Interviewer: The target is a thioredoxin family protein from Bacillaceae.

Its sequence is: MNDKKSIIYFYTKNNCKLCEDVKQLLQILQMDYQFTIVEQNIYKNDTLLEKYFLHIPVVKAGDMEISAEEISFATLEQFLQEHLT

The starting minibinder is: SAARRFLRGVLRRGSAELRRRNPRVADQLERLLRAVEARDRGVSARSLYESLSPDAQIALARALLEARGSKLRPEQVLPSEIVDFIAHAAGLQ

Predicted structure:
Amino acid sequence: MNDKKSIIYFYTKNNCKLCEDVKQLLQILQMDYQFTIVEQNIYKNDTLLEKYFLHIPVVKAGDMEISAEEISFATLEQFLQEHLT
Amino acid sequence: SAARRFLRGVLRRGSAELRRRNPRVADQLERLLRAVEARDRGVSARSLYESLSPDAQIALARALLEARGSKLRPEQVLPSEIVDFIAHAAGLQ
Repeated sequence: MNDKKSIIYFYTKNNCKLCEDVKQLLQILQMDYQFTIVEQNIYKNDTLLEKYFLHIPVVKAGDMEISAEEISFATLEQFLQEHLT
Repeated sequence: SAARRFLRGVLRRGSAELRRRNPRVADQLERLLRAVEARDRGVSARSLYESLSPDAQIALARALLEARGSKLRPEQVLPSEIVDFIAHAAGLQ
């Protein structure tokens, strides 16, 4: 199956309750929107850790990001509507 | 490592900024900086963090948040997030 889907990067770490909550929101939104979640643990890459420490969870579509302090179900849905291709 | 350089920079700037108005907290941040630089594998990140007074723990969280440009308040940062970061950045347990 090779239908092209938009890729959503999800920056997270282990033992992050808020990250788990946001992942659940993304999974709910997959019921209405076509995208693949690529989860990346920031502690496995020093560049990601330096960039995203204290900002996780971060959801990225292309060059656009939405981070923990901005995320609600409504804002995440709007972000996907605006930035999914 | 980029994480180690970041942590060292935060501790150096934070202790310097607090030197006059809160020398006890500045001393604690400087001691943490020295511990990070020493690379002593016999010291855990949790024990280093727990050796900080509550005021020093708040100051560290604030300095990290400011360096990251985060809008979170220091009390919104879980201690485990700081401990995990120190452990990773300093190569400690």

Designer: All structures and binding effects here are model predictions, not experimental findings.

Interviewer: Is predicted binding gained or reduced with L65Q?

Designer: Reduced. The binder's L65, in helix 4, packs against the target's L54. Glutamine puts a polar amide into that greasy contact, a likely mismatch, and the variant has no reliable pose.

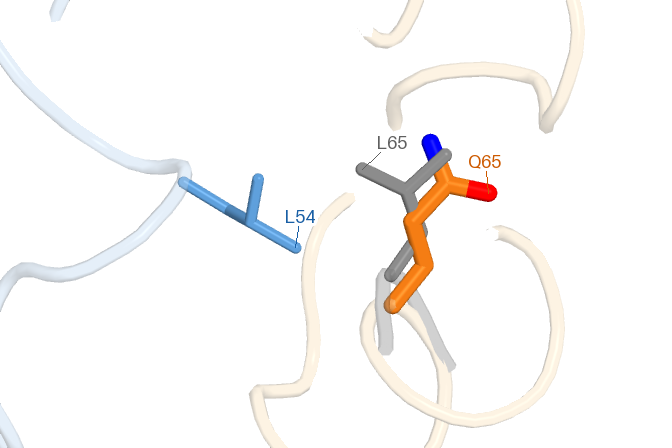
L65Q beside target L54, with the old side chain gray, the new one orange and target residues blue. Throughout, dashed lines are the polar contacts of just the one model drawn; the text follows the consensus of the predictions, so the two can differ.

Interviewer: Compare L65F with the parent, the best design so far. Which is predicted to bind more tightly?

Designer: The parent. Phenylalanine stays hydrophobic, but its rigid ring may be too bulky beside the target's L54. The model cannot place this variant with confidence.

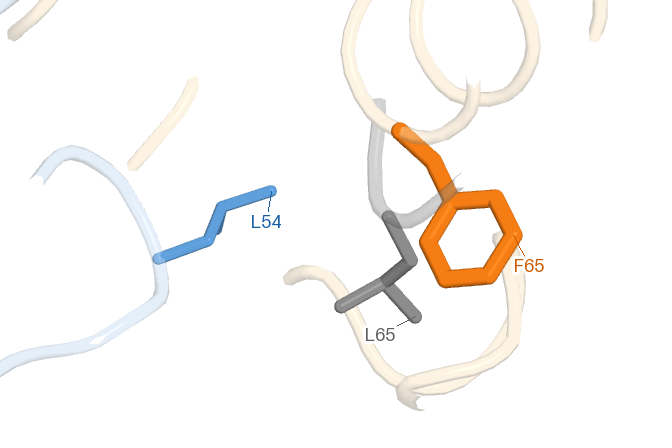
L65F beside target L54.

Interviewer: Is L65M a predicted upgrade?

Designer: No, a downgrade. Methionine is nonpolar and flexible, yet the pose again becomes uncertain. It is longer than leucine, so I suspect there is little spare room near the target's L54.

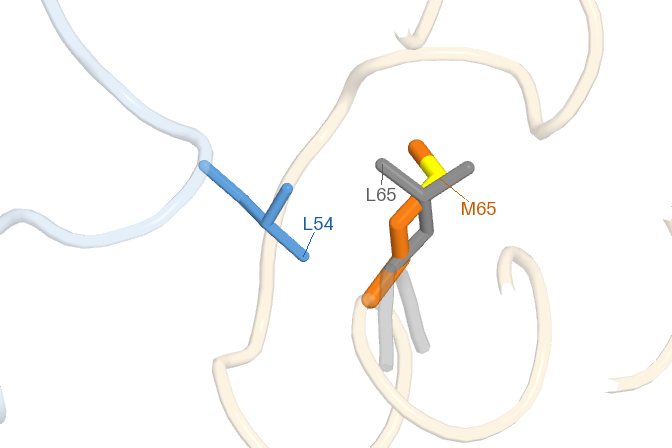
L65M next to target L54.

Interviewer: Classify the modelled effect of L64V on affinity: enhancing, neutral or detrimental?

Designer: Detrimental. The binder's L64, also in helix 4, rests against the target's F53. The shorter valine may not reach that ring, and no dependable pose emerges.

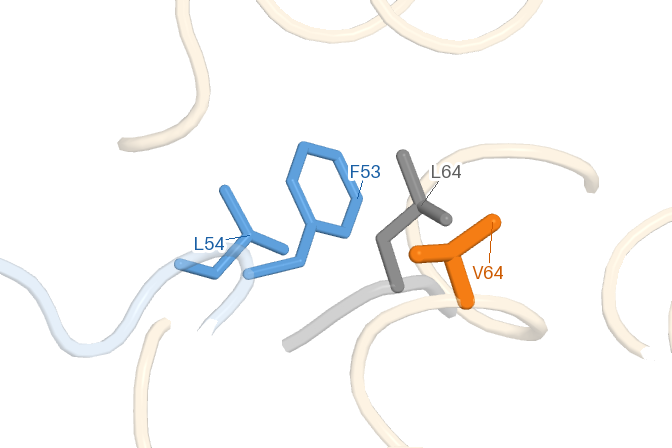
L64V with target F53 and L54.

Interviewer: Can I order A3I without worrying about losing binding?

Designer: Going by the prediction, yes, binding should improve. The binder's A3, in helix 1, only grazes the target's D46 and L49. Isoleucine packs against both and against E50, probably filling space that alanine leaves empty. This variant becomes the parent.

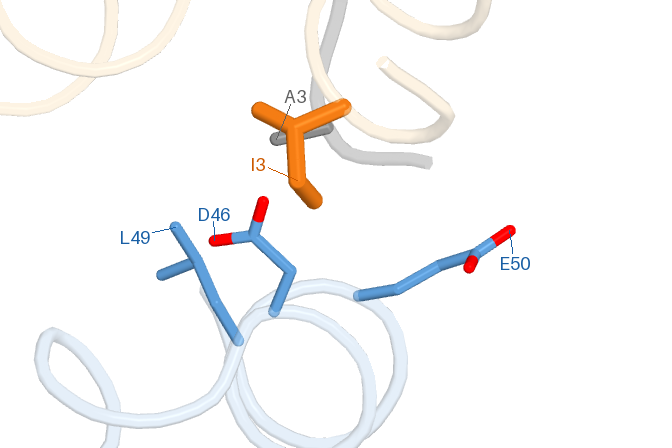
A3I with target D46, L49 and E50.

Interviewer: Quick sanity check on I58E: predicted gain, loss or wash?

Designer: A large loss, with no trustworthy pose. The binder's I58, in helix 4, makes no consistent contact with the target, so contacts don't explain it. A charge here might disturb the binder's own packing.

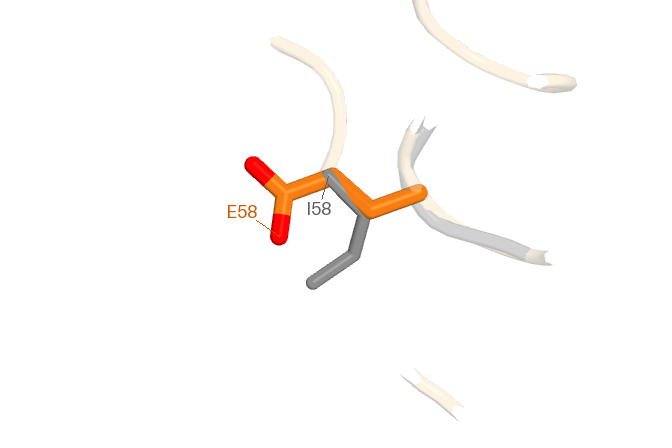
I58E laid onto the parent's pose, with no target residue close enough to draw.

Interviewer: Does L72P raise or lower predicted binding?

Designer: It lowers it. The binder's L72 sits in a loop and just brushes the target's L54 and E69. Proline restricts the backbone and removes leucine's reach, either of which could explain why the pose becomes uncertain.

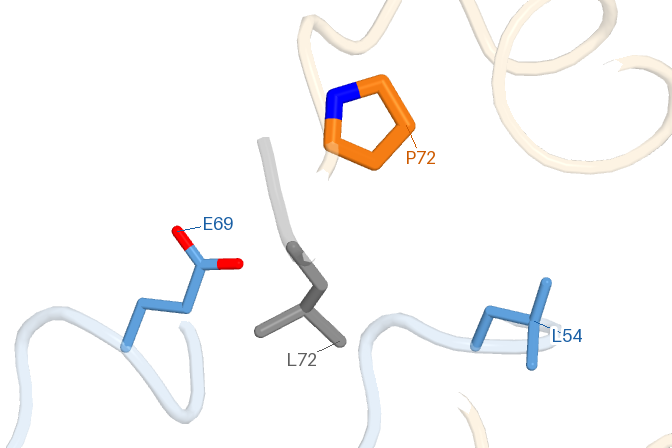
L72P with target L54 and E69.

Interviewer: Between L64D and the parent, which is expected to bind more tightly?

Designer: The parent, by a wide margin. Aspartate replaces the leucine on the target's F53 with a short, charged group that is costly to shield from water. The model finds no convincing placement.

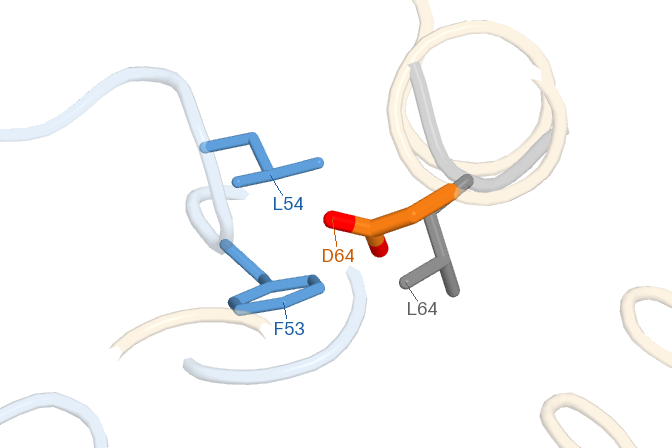
L64D laid onto the parent's pose, with target F53 and L54.

Interviewer: Would the model call L64I an upgrade?

Designer: No, a steep downgrade, again without a reliable pose. Isoleucine matches leucine in size and greasiness but, like valine, branches next to the backbone. I infer that packing on the target's F53 depends on leucine's particular shape.

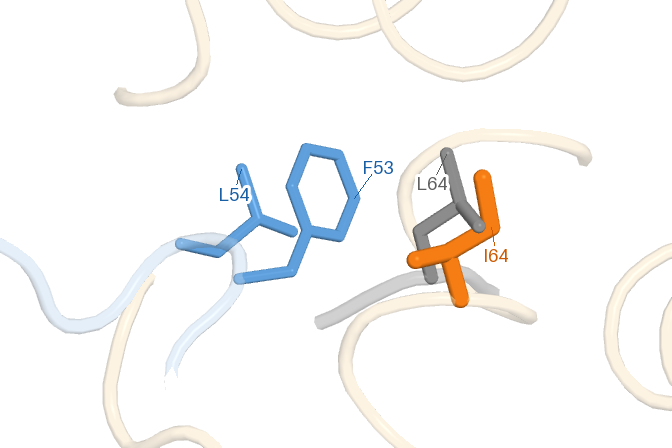
L64I beside target F53 and L54.

Interviewer: Is L65D enhancing, neutral or detrimental for computed affinity?

Designer: Strongly detrimental, and the pose is unresolved. A carboxylate is a poor substitute for leucine against the target's nonpolar L54, and aspartate also tends to weaken helices.

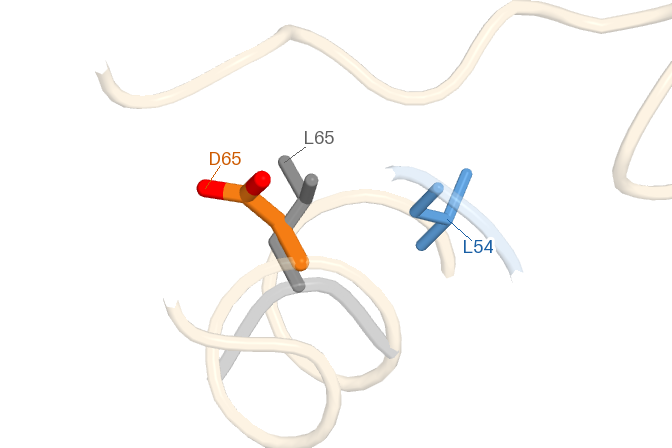
L65D laid onto the parent's pose, with target L54.

Interviewer: Could I order H88Y without expecting to lose binding?

Designer: Yes, predicted binding holds about steady. The binder's H88, in helix 5, packs on the target's Y43 and L49 and hydrogen-bonds to D46. Tyrosine does all that and also packs on D46, while the binder's R68 gains a hydrogen bond to the target's F53 backbone. Either polar ring seems to serve, and the parent keeps histidine.

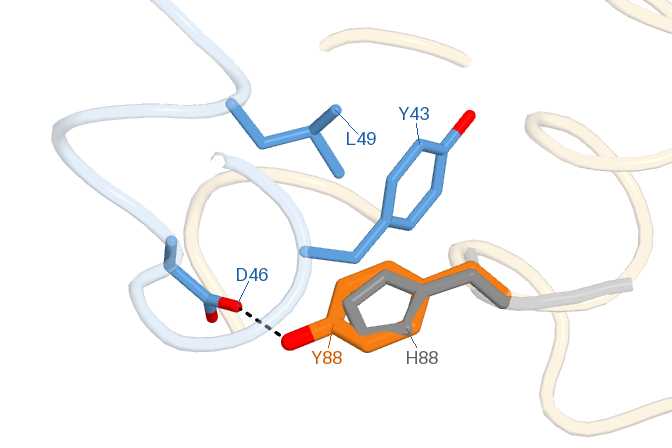
H88Y with target Y43, D46 and L49.

Interviewer: A quick check on L65V: gain, loss or wash in the model?

Designer: Gain. Valine makes only glancing contact with the target's L54, where leucine packs against it. However, the binder's R68 now packs on L54, a contact seen in the starting design but not in the parent. A compact nonpolar residue may leave R68 room to settle, which would fit the losses with larger or polar replacements. The edit is carried forward.

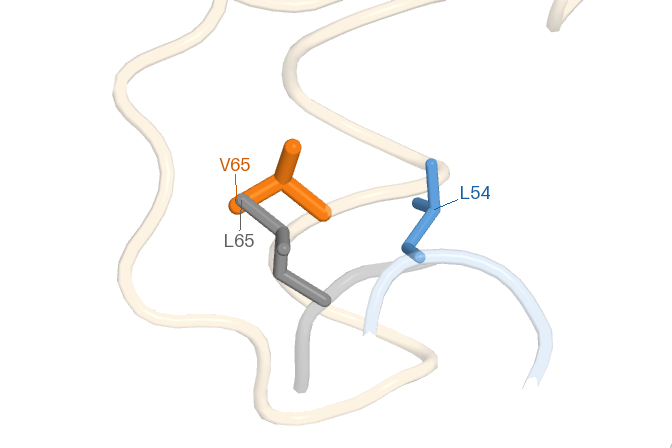
L65V beside target L54.

Interviewer: With L72D, is modelled binding gained or reduced?

Designer: Sharply reduced, with no credible pose. In the current parent, the binder's L72 packs on the target's L54. Aspartate gives up that nonpolar surface and may also be repelled by the target's nearby E69.

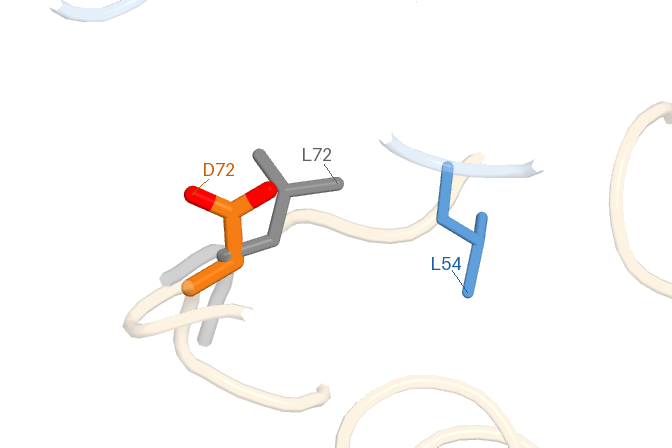
L72D laid onto the parent's pose, with target L54.

Interviewer: Compare I3A with the parent. Which does the model favor?

Designer: The parent. Going back to alanine turns the packing on the target's D46, L49 and E50 into faint touches. That supports the idea that binder position 3 benefits from more reach than a methyl group offers.

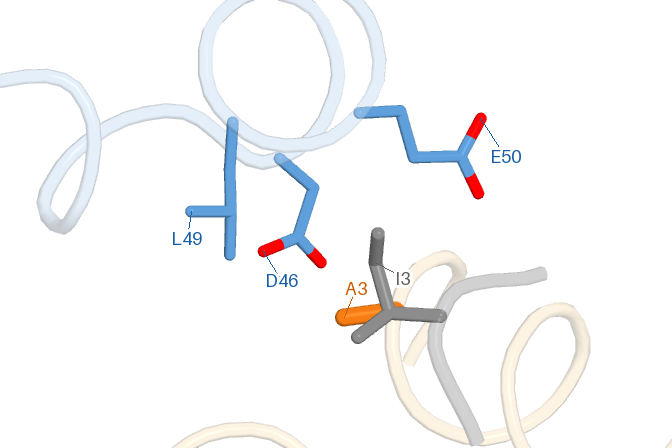
I3A with target D46, L49 and E50.

Interviewer: Does I3H count as a predicted upgrade?

Designer: No, a downgrade. Histidine still packs on the target's D46 and L49 but loses E50. Its flat, polar ring probably fits this patch less well than isoleucine does, so bulk alone seems insufficient.

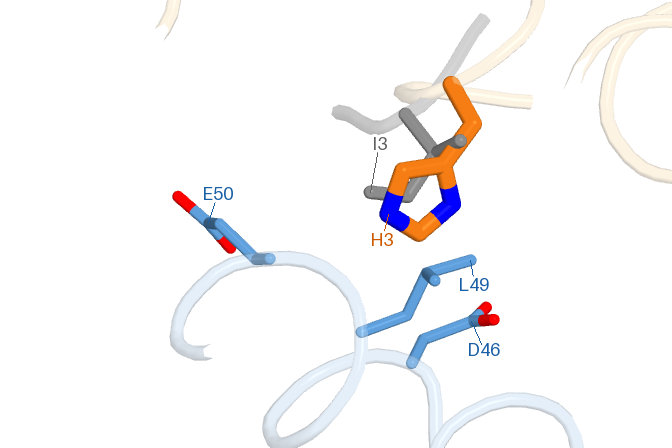
I3H beside target D46, L49 and E50.

Interviewer: How would you classify G69R for predicted affinity: enhancing, neutral or detrimental?

Designer: Heavily detrimental, and the model cannot settle on a pose. The binder's G69 has no lasting target contact to lose, so the cause is unclear. It lies in the loop after helix 4, which may need a backbone turn that glycine makes easily, or may lack room for arginine.

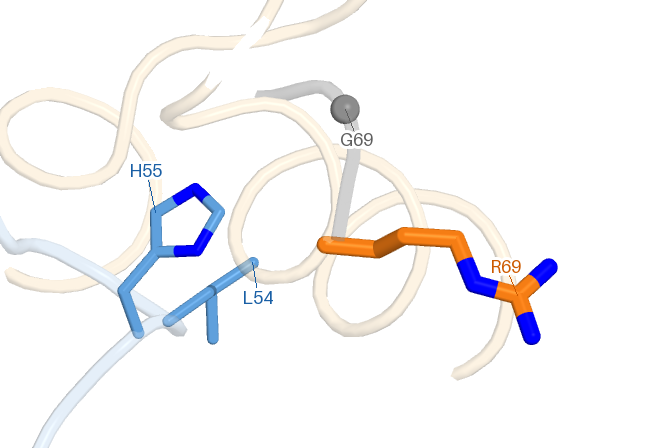
G69R laid onto the parent's pose, with target L54 and H55.

Interviewer: Can I order E81N without fear of weaker binding?

Designer: Yes, binding is predicted to improve greatly. In the parent, the binder's E81, in helix 5, only skims the target's K13, Y43 and F53. Asparagine hydrogen-bonds to K13 and to the backbone of the target's L54 and I56. Its amide can both donate and accept hydrogen bonds, whereas a carboxylate only accepts, which may explain the fit.

The binder's S80 also gains side-chain and backbone hydrogen bonds to K13, and its D84 now packs on that lysine. The target's D46 loses its packing with binder I3 and its hydrogen bond with binder H88. This variant becomes the parent.

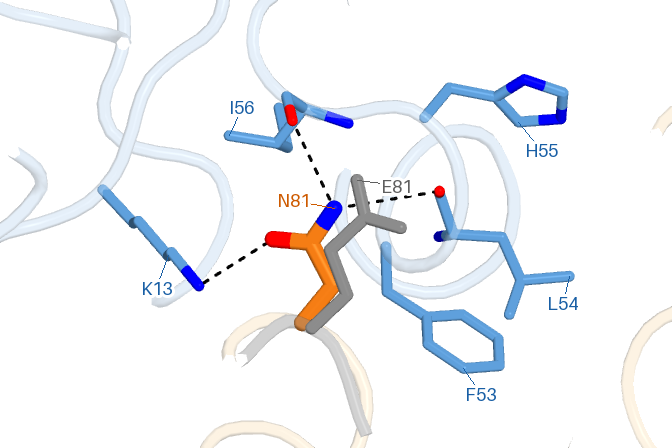
E81N with target K13, F53, L54, H55 and I56, the old binder laid onto the new pose.

Interviewer: Sanity check on I3T: is the prediction a gain, a loss or a wash?

Designer: A wash. The binder's I3 now packs on the target's L49 and E50, and threonine keeps only L49. It branches like isoleucine, which may preserve enough of the fit in this parent. Isoleucine stays.

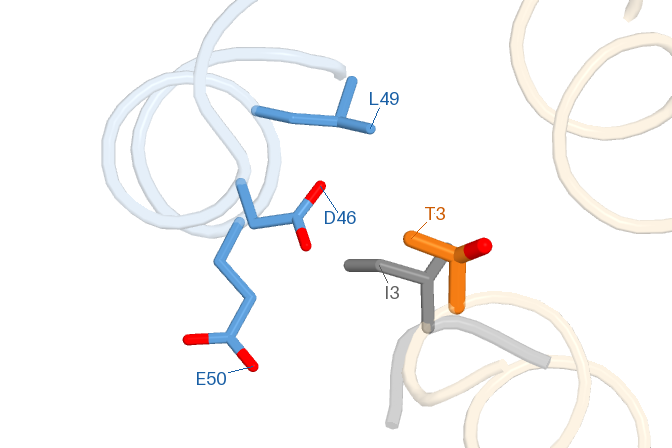
I3T with target D46, L49 and E50.

Interviewer: Is computed binding gained or reduced with L72R?

Designer: Reduced. The binder's L72 now packs on the target's L54, H55 and E69. Arginine keeps the H55 and E69 packing, forms a salt bridge with E69, and hydrogen-bonds to the target's S67 and L54 backbone. But the packing on L54 goes, as does the hydrogen bond from binder N81 to the L54 backbone. The new polar contacts apparently don't repay those losses, so leucine stays.

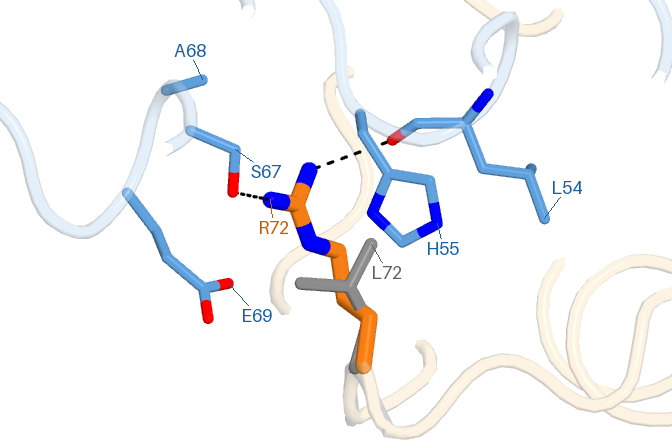
L72R with target L54, H55, S67, A68 and E69.

Interviewer: Which design comes out best overall?

Designer: The one carrying A3I/L65V/E81N. Its predicted binding is far better than the starting design's, and its interface is modelled with confidence.

Its sequence is: SAIRRFLRGVLRRGSAELRRRNPRVADQLERLLRAVEARDRGVSARSLYESLSPDAQIALARALVEARGSKLRPEQVLPSNIVDFIAHAAGLQ

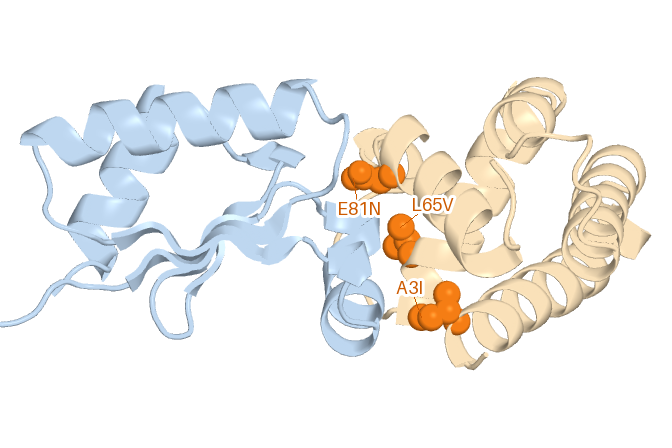
The whole final complex, with the target pale blue, the binder pale orange and side chains that differ from the start as orange spheres.

Interviewer: What does this target want from a binder?

Designer: The predictions favor well-fitted nonpolar cover for the target's L49, F53 and L54. The binder's F6, L64 and F85 meet F53, its L72 and V77 meet L54, and its I3, F85 and H88 meet L49. Among the residues tried, leucine is preferred at binder positions 64 and 72, and compact valine at 65. Position 3 suits isoleucine, with threonine comparable alongside N81, and position 88 takes histidine or tyrosine.

Around that patch, they favor precisely placed polar groups. Asparagine at binder position 81 reaches the target's K13 and the backbone of L54 and I56. The binder's S80 hydrogen-bonds to K13, and its D84 forms a salt bridge with it. The binder's R68 lies across the target's E50, F53 and L54 and bonds to the E50 backbone, while its S70 bonds to the target's H55.

In the binder, the predictions argue against aspartate at 64, 65 or 72, branching next to the backbone at 64, long, bulky or polar residues at 65, alanine or histidine at 3, and proline or arginine at 72. They also favor keeping I58 and G69, although neither makes steady contact with the target.